Client: Which surface of the target does this binder cover?

Consultant: The target is a Streptomyces flavin reductase. The three-helix minibinder lies across a largely nonpolar helix, the loop after it, and nearby aromatic residues on strands. All structures and outcomes here come from computation, with no measured affinity behind them.

Client: Here is the target sequence: MTSTFHPSASGPASTSRTTGTGYDPQAYRDGLSSMVTSVCVVTTEVDGKQYGFTANSVTSVSMDPPLISVCLADTADVHPAFSEAESVAVNVLAADQGPVAMAFASPGVDRFAAAHFSPGKLGAPLLDSATVSLEGIVHQRLTAGDHTIILIEVAGVLVGGGEPLTYQGRRFHTLNPLEPSTPRPAGKNPS

And the starting binder, our first parent: PSEEMDEEFEELLEQYMKLFRQFFPDDEEYQEVKESFKEKYEKNPEEVKDMFEFFINLFKNKRQ

This is the structural model for those sequences.
């Protein structure tokens, strides 16, 4: 058995970096916090047992086939279960489901006692009253640094409605439609 | 000892666990979760602090 060596983290020096490690970790984290994300709970069932985790890294990937992605830390307690999972649901939380997000982010909690779940057609637990639940089959798993990207081919969509739990700038927000903007009259040249 | 880093963590942990207990009042679960976060903090302090701040901010009463 050949050992796997990971030279990328200790590989050739990169060009021009801020300090020490070649980038500024705090600036990176602050920059990522500017992005708007939906708070989700990702769920599965493996060998009759339910697993789940809170995520805000869900992204649409493809329309044909219909793919979404989620990212799971390689050190997460649930990572072995999600490595074996065949079906997965992504449950976009409604604005009043903050305690559910807390349960699925806290180690040692009986997570599936924190809310009502119903099995989807593929067997994944669907969160009752979620804004939307996307159930699908794992299409691919990709190692990416310290995370695994799980690509899910969506096979079912259950719309519950309600305003999503939205996070940006390390704060939670109410969403309002943009009002139509009117171009500024300053475009008229004064003579 | 590095008291400033431990003090910030302890303050965030106490705030988080106070909120946690409001929603999950079981005493055995409370202690297990609290100890588990101390172990996770040793491995990845910034990730744990970010998660605490996330939920502390979530449950602040605001937006008048």
């Amino acid at each position: 058995m050949t050992s796997t060596f990971h030279p990328s983290a200790s590989g050739p020096a990169s060009t021009s970096r801020t300090t020490g490690t070649g980038y500024d970790p705090q600036a990176y984290r602050d920059g990522l916090s500017s992005m708007v994300t939906s708070v989700c709970v990702v769920t599965t069932e493996v060998d009759g047992k339910q697993y789940g985790f809170t995520a805000n890294s869900v992204t649409s990937v493809s329309m044909d086939p219909p793919l979404i992605s989620v990212c799971l830390a390689d050190t997460a307690d649930v990572h072995p279960a999600f490595s074996e999972a065949e079906s997965v649901a992504v449950n976009v939380l409604a604005a009043d489901q903050g305690p559910v997000a807390m349960a699925f982010a806290s180690p040692g909690v009986d997570r599936f006692a924190a809310a009502h779940f119903s099995p989807g057609k593929l067997g994944a637990p669907l969160l009752d009253s979620a804004t939307v639940s996307l159930e699908g089959i794992v299409h691919q798993r990709l190692t990416a640094g310290d995370h695994t990207i799980i690509l899910i081919e969506v096979a079912g969509v259950l719309v519950g409605g309600g305003e999503p739990l939205t996070y940006q700038g390390r704060r939670f927000h109410t969403l309002n439609p943009l009002e139509p903007s009117t171009p500024r009259p300053a475009g008229k040249n004064p003579s | 000892p590095s008291e400033e880093m431990d003090e910030e963590f302890e303050e965030l942990l106490e705030q988080y666990m106070k909120l946690f207990r409001q929603f999950f009042p079981d005493d055995e679960e409370y202690q297990e979760v609290k100890e588990s976060f101390k172990e996770k903090y040793e491995k990845n302090p910034e990730e744990v602090k970010d998660m605490f701040e996330f939920f502390i901010n979530l449950f602040k009463n605001k937006r008048q």

What does the binder mutation K62E do?

Consultant: K62 sits in the binder's tail, without a lasting target contact. The variant roughly ties in silico, so the parent stays. Glutamate finds no partner either, which probably explains why reversing the charge matters little.

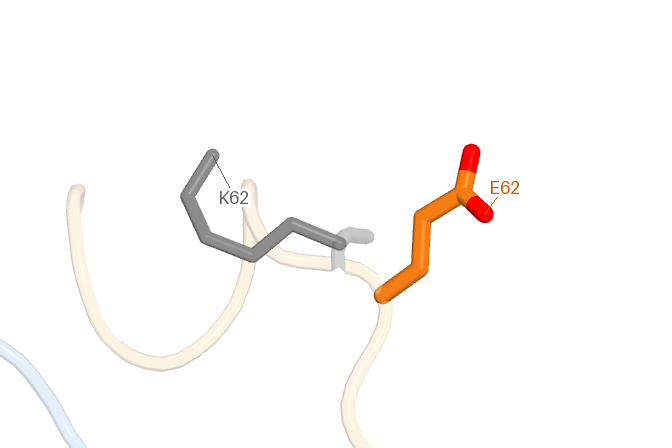
K62E, with no target residue near enough to draw; close-ups show old side chains in gray, new ones in orange and target residues in blue. These views use one predicted model apiece and draw its polar contacts as dashes; some don't hold up in repeat predictions, and the text doesn't count them.

Client: What about F37E?

Consultant: F37, on binder helix 2, rests against target S106 and P107. This mutation is expected to hurt and is dropped. Glutamate only grazes P107, and likely makes a poor substitute for an aromatic face against proline.

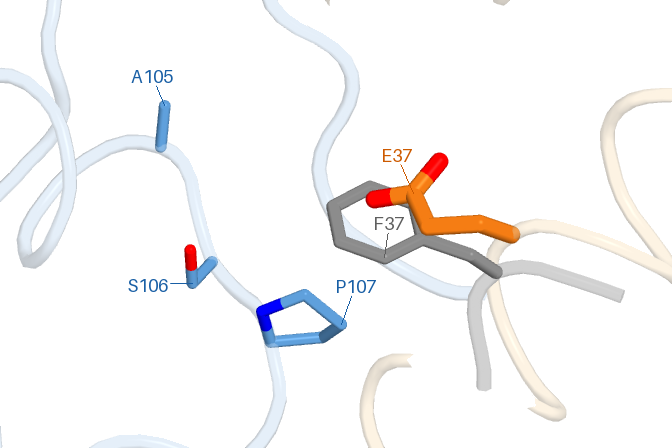
F37E beside target A105, S106 and P107.

Client: And Y16R/L58V?

Consultant: On helix 1, Y16 touches target M102 and hydrogen-bonds to S106. On helix 3, L58 meets target G98 and F172. The pair underperforms badly in silico. No reliable binding arrangement emerges, and the blame cannot be divided.

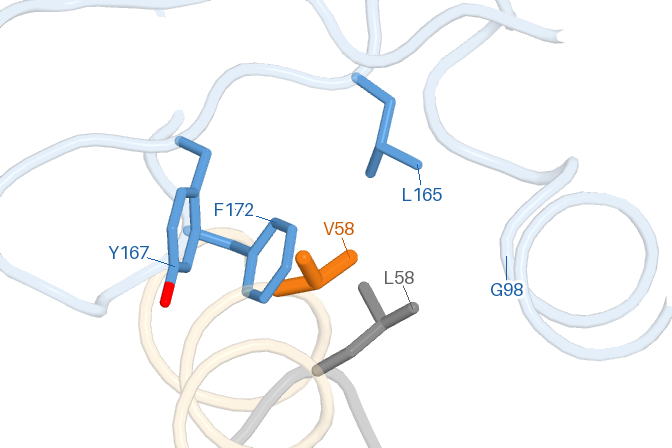
L58V overlaid on the parent's pose, near target G98 and F172.

Client: How does F37L/L58I compare?

Consultant: It replaces the ring against target S106 and P107, and the leucine against G98 and F172. It is expected to hurt greatly. Binder L37 retains only P107, and I58 only F172, suggesting that shape matters beyond hydrophobicity.

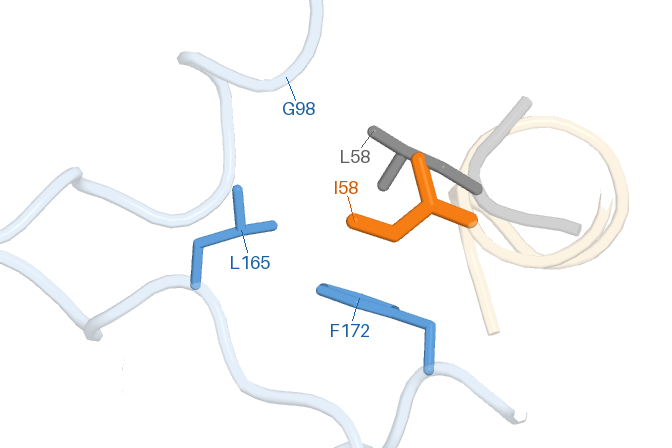
L58I with target G98, L165 and F172.

Client: What happens with F37W/F54M?

Consultant: F37 covers target S106 and P107, while F54, on helix 3, contacts target V39, Y167 and F172. This variant underperforms in silico. Tryptophan adds target A105 and binder V33 reaches P107, but methionine loses V39. Either mutation could be responsible.

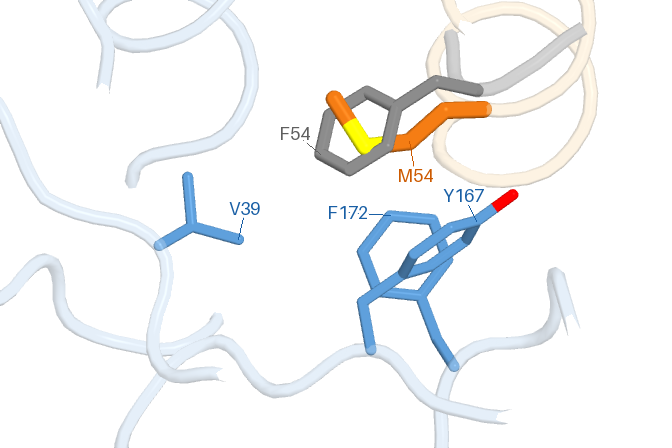
F54M among target V39, Y167 and F172.

Client: What about L19W/F20T/F23I?

Consultant: All lie on helix 1, where L19 brushes target M102, F20 contacts M102 and V109, and F23 rests on P99. In silico, the variant falls far below the parent, and its placement is uncertain. Losing the phenyl rings may undo the fit, or tryptophan may crowd it.

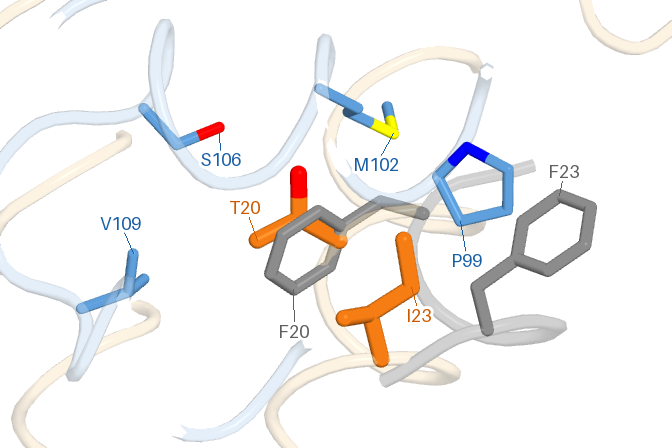
F20T/F23I with target P99, M102, S106 and V109.

Client: And M51T/F54M?

Consultant: M51 lies on target A105, and F54, a helical turn away, on V39, Y167 and F172. The pair outperforms the parent in silico and replaces it. T51 just brushes A105, M54 keeps Y167 and F172, and binder E53 gains a salt bridge to target R170. Smaller side chains may let helix 3 settle differently. F54M also appears in a losing pair, so its own effect is unclear.

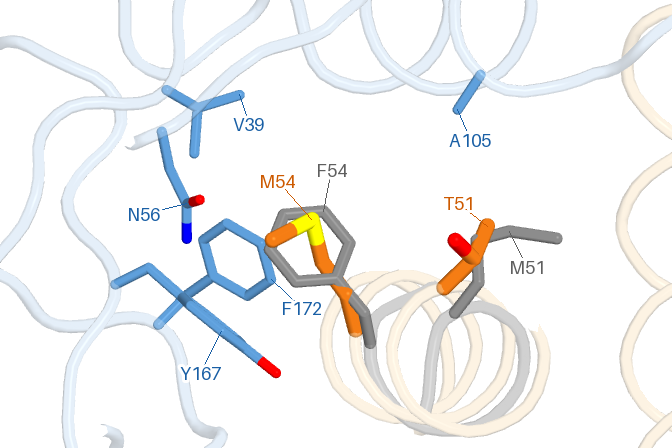
M51T/F54M with target V39, A105, Y167 and F172.

Client: What does F24Y do?

Consultant: F24, in the loop after helix 1, touches target A103 and A114. The mutation is expected to help and is carried forward. Tyrosine keeps both contacts, leans on target P99 and hydrogen-bonds to its backbone. The hydroxyl probably adds a polar anchor without sacrificing the ring's fit.

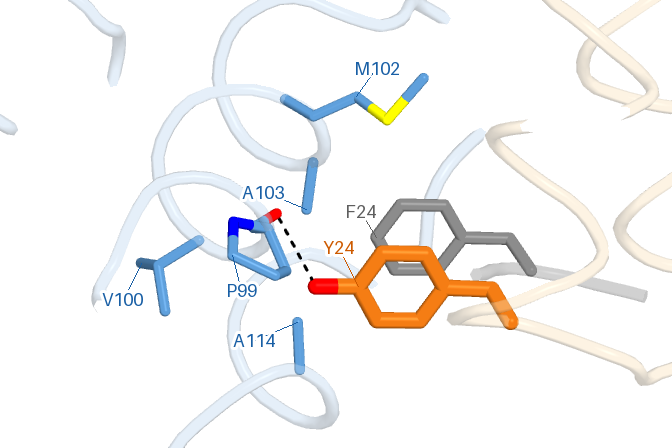
F24Y near target P99, A103 and A114.

Client: How about E53Q/M54L?

Consultant: In this parent, E53 only skims target R170, while M54 contacts target F5, Y167 and F172. In silico, the variant underperforms. Q53 has no stable partner and L54 loses F5, so the cost may lie in the missing charge, the branched side chain, or both.

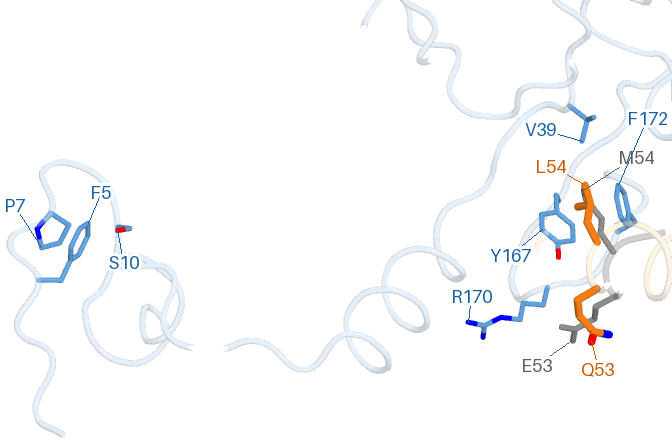
E53Q/M54L with target F5, Y167, R170 and F172.

Client: And S36D/E53S/F55H?

Consultant: S36, on helix 2, touches target P107. On helix 3, E53 skims target R170 and F55 sits against A101, M102 and A105. These mutations are expected to hurt severely. The binder adopts another pose, with D36 and S53 unpartnered and H55 touching A105 and hydrogen-bonding to its backbone. A polar ring may suit this nonpolar patch poorly, though it is not tested alone.

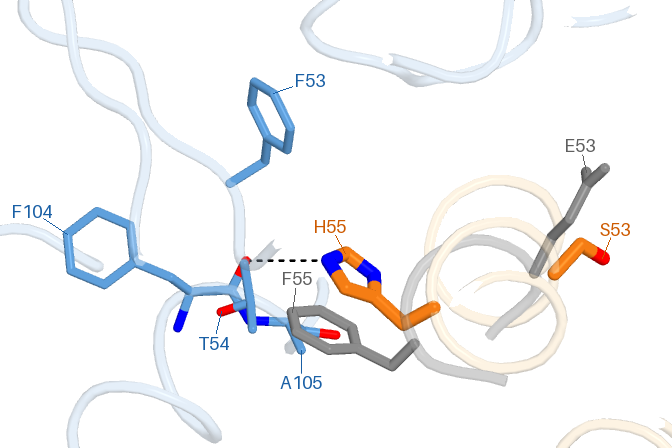
E53S/F55H, with the parent overlaid on the new pose, near target F104 and A105.

Client: What does F23Y/F55H/Q64Y give?

Consultant: F23 rests on target P99 and F55 on A101, M102 and A105, while the terminal Q64 is free. The variant underperforms by a wide margin in silico, leaving no trustworthy arrangement to inspect. F55H is shared with the previous variant, which raises suspicion without proving its role.

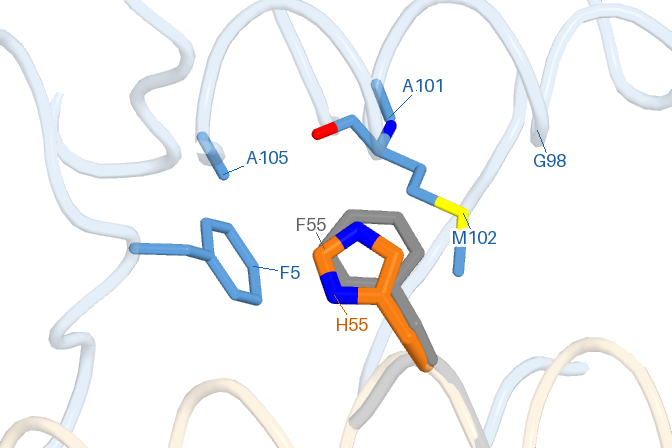
F55H beside target A101, M102 and A105.

Client: And F23Y/S36G/F37W?

Consultant: F23 covers target P99, S36 touches P107, and F37 spans S106 and P107. The combination is expected to hurt. The binder shifts: Y23 keeps P99, G36 nearly leaves P107, binder K40 meets that proline, and W37 adds target A105. These contacts do not explain the loss.

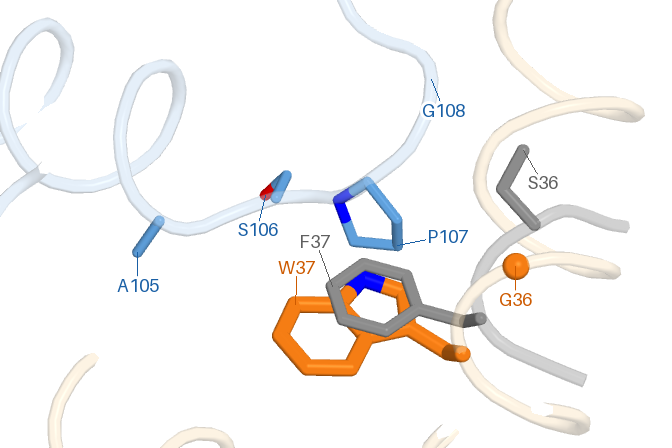
S36G/F37W along target A105, S106, P107 and G108.

Client: How does F55L/L58Y fare?

Consultant: F55 contacts target A101, M102 and A105, and L58 contacts G98 and F172. The pair underperforms in silico. Y58 adds target L165 and hydrogen bonds to the backbone of A95 and G98, but L55 loses A105. Binder Y16 and Y24 gain contacts with target M102, while Y24 stops leaning on P99 and binder F59 leaves G98. The new bonds apparently cannot offset the disturbed packing.

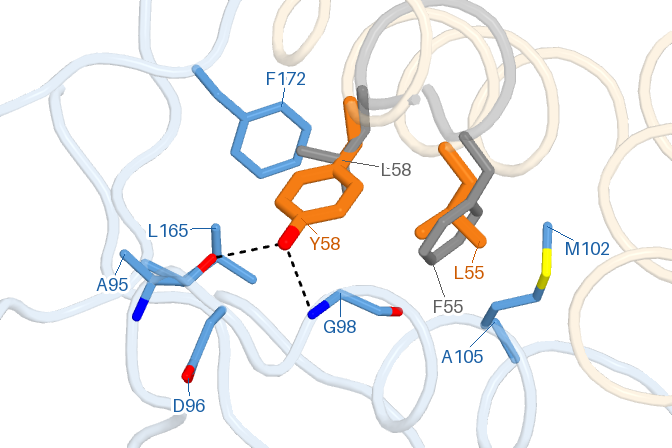
F55L/L58Y with target A95, G98, M102, A105 and F172.

Client: What about S36G/N61Q?

Consultant: S36 touches target P107, and N61, in the tail, has no regular partner. This variant outperforms in silico and becomes the parent. Q61 reaches target R171 and F172, hydrogen-bonding to the latter's backbone. G36 only grazes P107, which binder K40 now contacts. Glutamine's extra length is a plausible cause, but neither mutation is isolated.

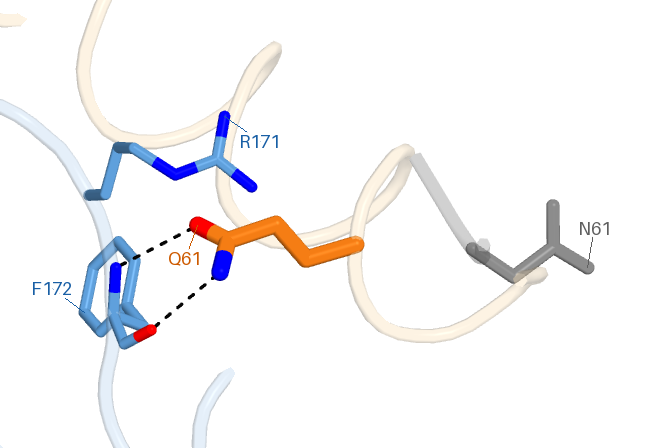
N61Q, with the parent overlaid on the new pose, beside target R171 and F172.

Client: And E32I/E47G/L58G?

Consultant: E32, on helix 2, lightly touches target P107 and G108. On helix 3, E47 skims target T4, F5, A73 and T75, and L58 rests on G98 and F172. The trio is expected to help and is kept. I32 settles on G108, G47 brushes target S3, and G58 forms a backbone-to-backbone hydrogen bond with F172.

Binder F55 and F59 also reach F172, and F23 gains target M102 as F59 loses it. Binder N57 gives up its bond to R170, and Q61 its contact with R171. Removing the side chain at 58 may let the backbone approach more closely than valine, isoleucine, leucine or tyrosine allows, although the credit belongs to the set.

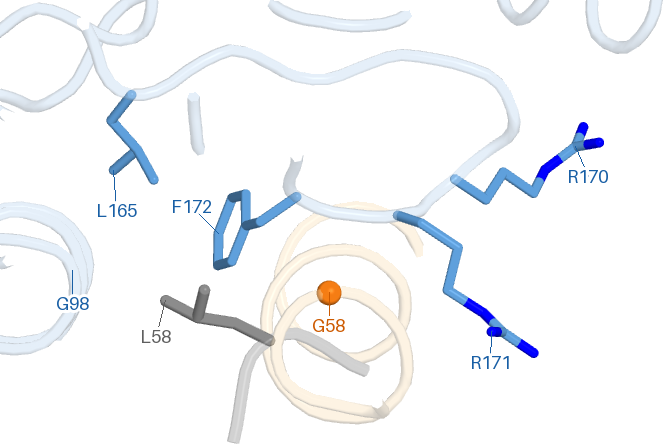
L58G near target G98, R170, R171 and F172.

Client: What does E29L/N44D/K62M do?

Consultant: All have marginal contacts: E29, on helix 2, with target V109 and D110, and loop residues N44 and K62 with target T75 and R171, respectively. The result is about level in silico, so the parent stays. L29 rests on V109, D44 hydrogen-bonds to T75, and M62 is free. These contacts may be too peripheral to matter.

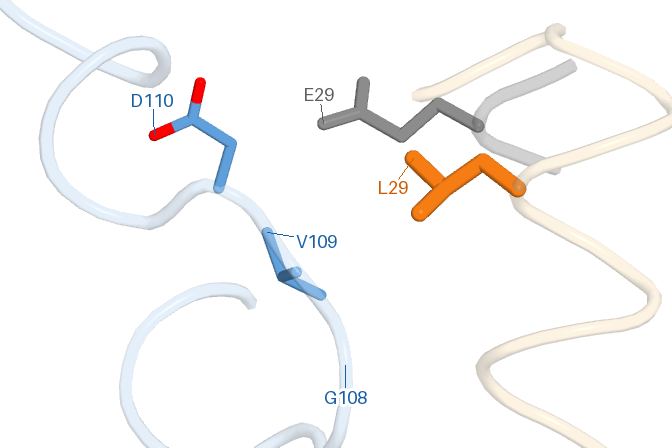
E29L beside target G108, V109 and D110.

Client: And D50K/T51S?

Consultant: On helix 3, D50 forms a salt bridge with target R29, and T51 brushes target M1 and A105. The pair underperforms sharply in silico and cannot be placed reliably. Lysine probably turns attraction to R29 into repulsion, though T51S may contribute.

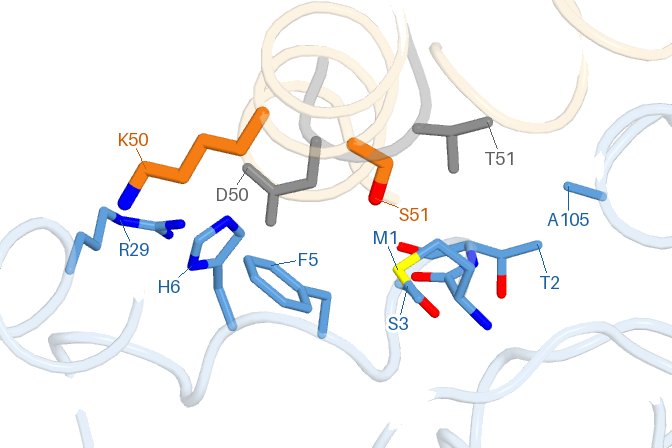
D50K/T51S overlaid on the parent's pose, near target M1, R29 and A105.

Client: Which design comes out best overall?

Consultant: The one carrying F24Y/E32I/S36G/E47G/M51T/F54M/L58G/N61Q. It far outperforms the start in silico, with a confidently predicted interface. Its sequence is: PSEEMDEEFEELLEQYMKLFRQFYPDDEEYQIVKEGFKEKYEKNPEGVKDTFEMFINGFKQKRQ

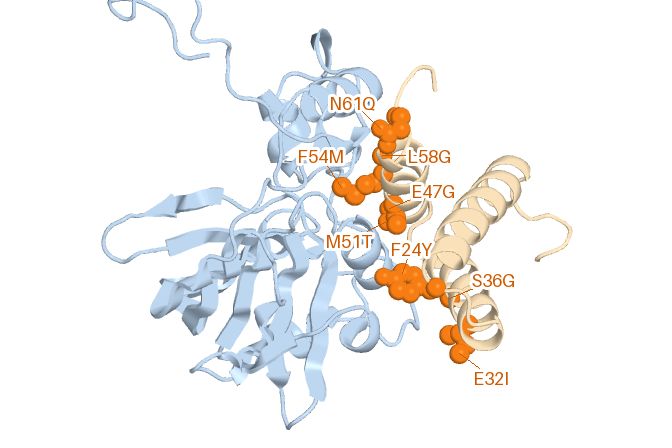
The final complex, with the target pale blue, the binder pale orange and side chains that differ from the start as orange spheres.

Client: What does this target want from a binder?

Consultant: The predictions favor an aromatic cover for the target's helix and loop. Binder Y16, F20, F23 and F55 surround target M102, and F37 lies on P107. Tyrosine at 24, bonding to the P99 backbone, is the only gain traced to a single mutation.

Around target F172, they favor methionine at 54, phenylalanine at 55 and 59, and glycine at 58 for a backbone hydrogen bond. At the rim, charges are complementary: binder E46 and D50 face target R29, E53 faces R170, and K43 faces D77. Binder I32, G36, G47, T51 and Q61, like M54 and G58, are supported only in combinations.

The predictions argue against glutamate at 37 and, less directly, other replacements of F37, histidine at 55, a positive charge at 50, and stripping the rings from helix 1. Extra hydrogen bonds are not expected to guarantee a gain when neighboring packing suffers.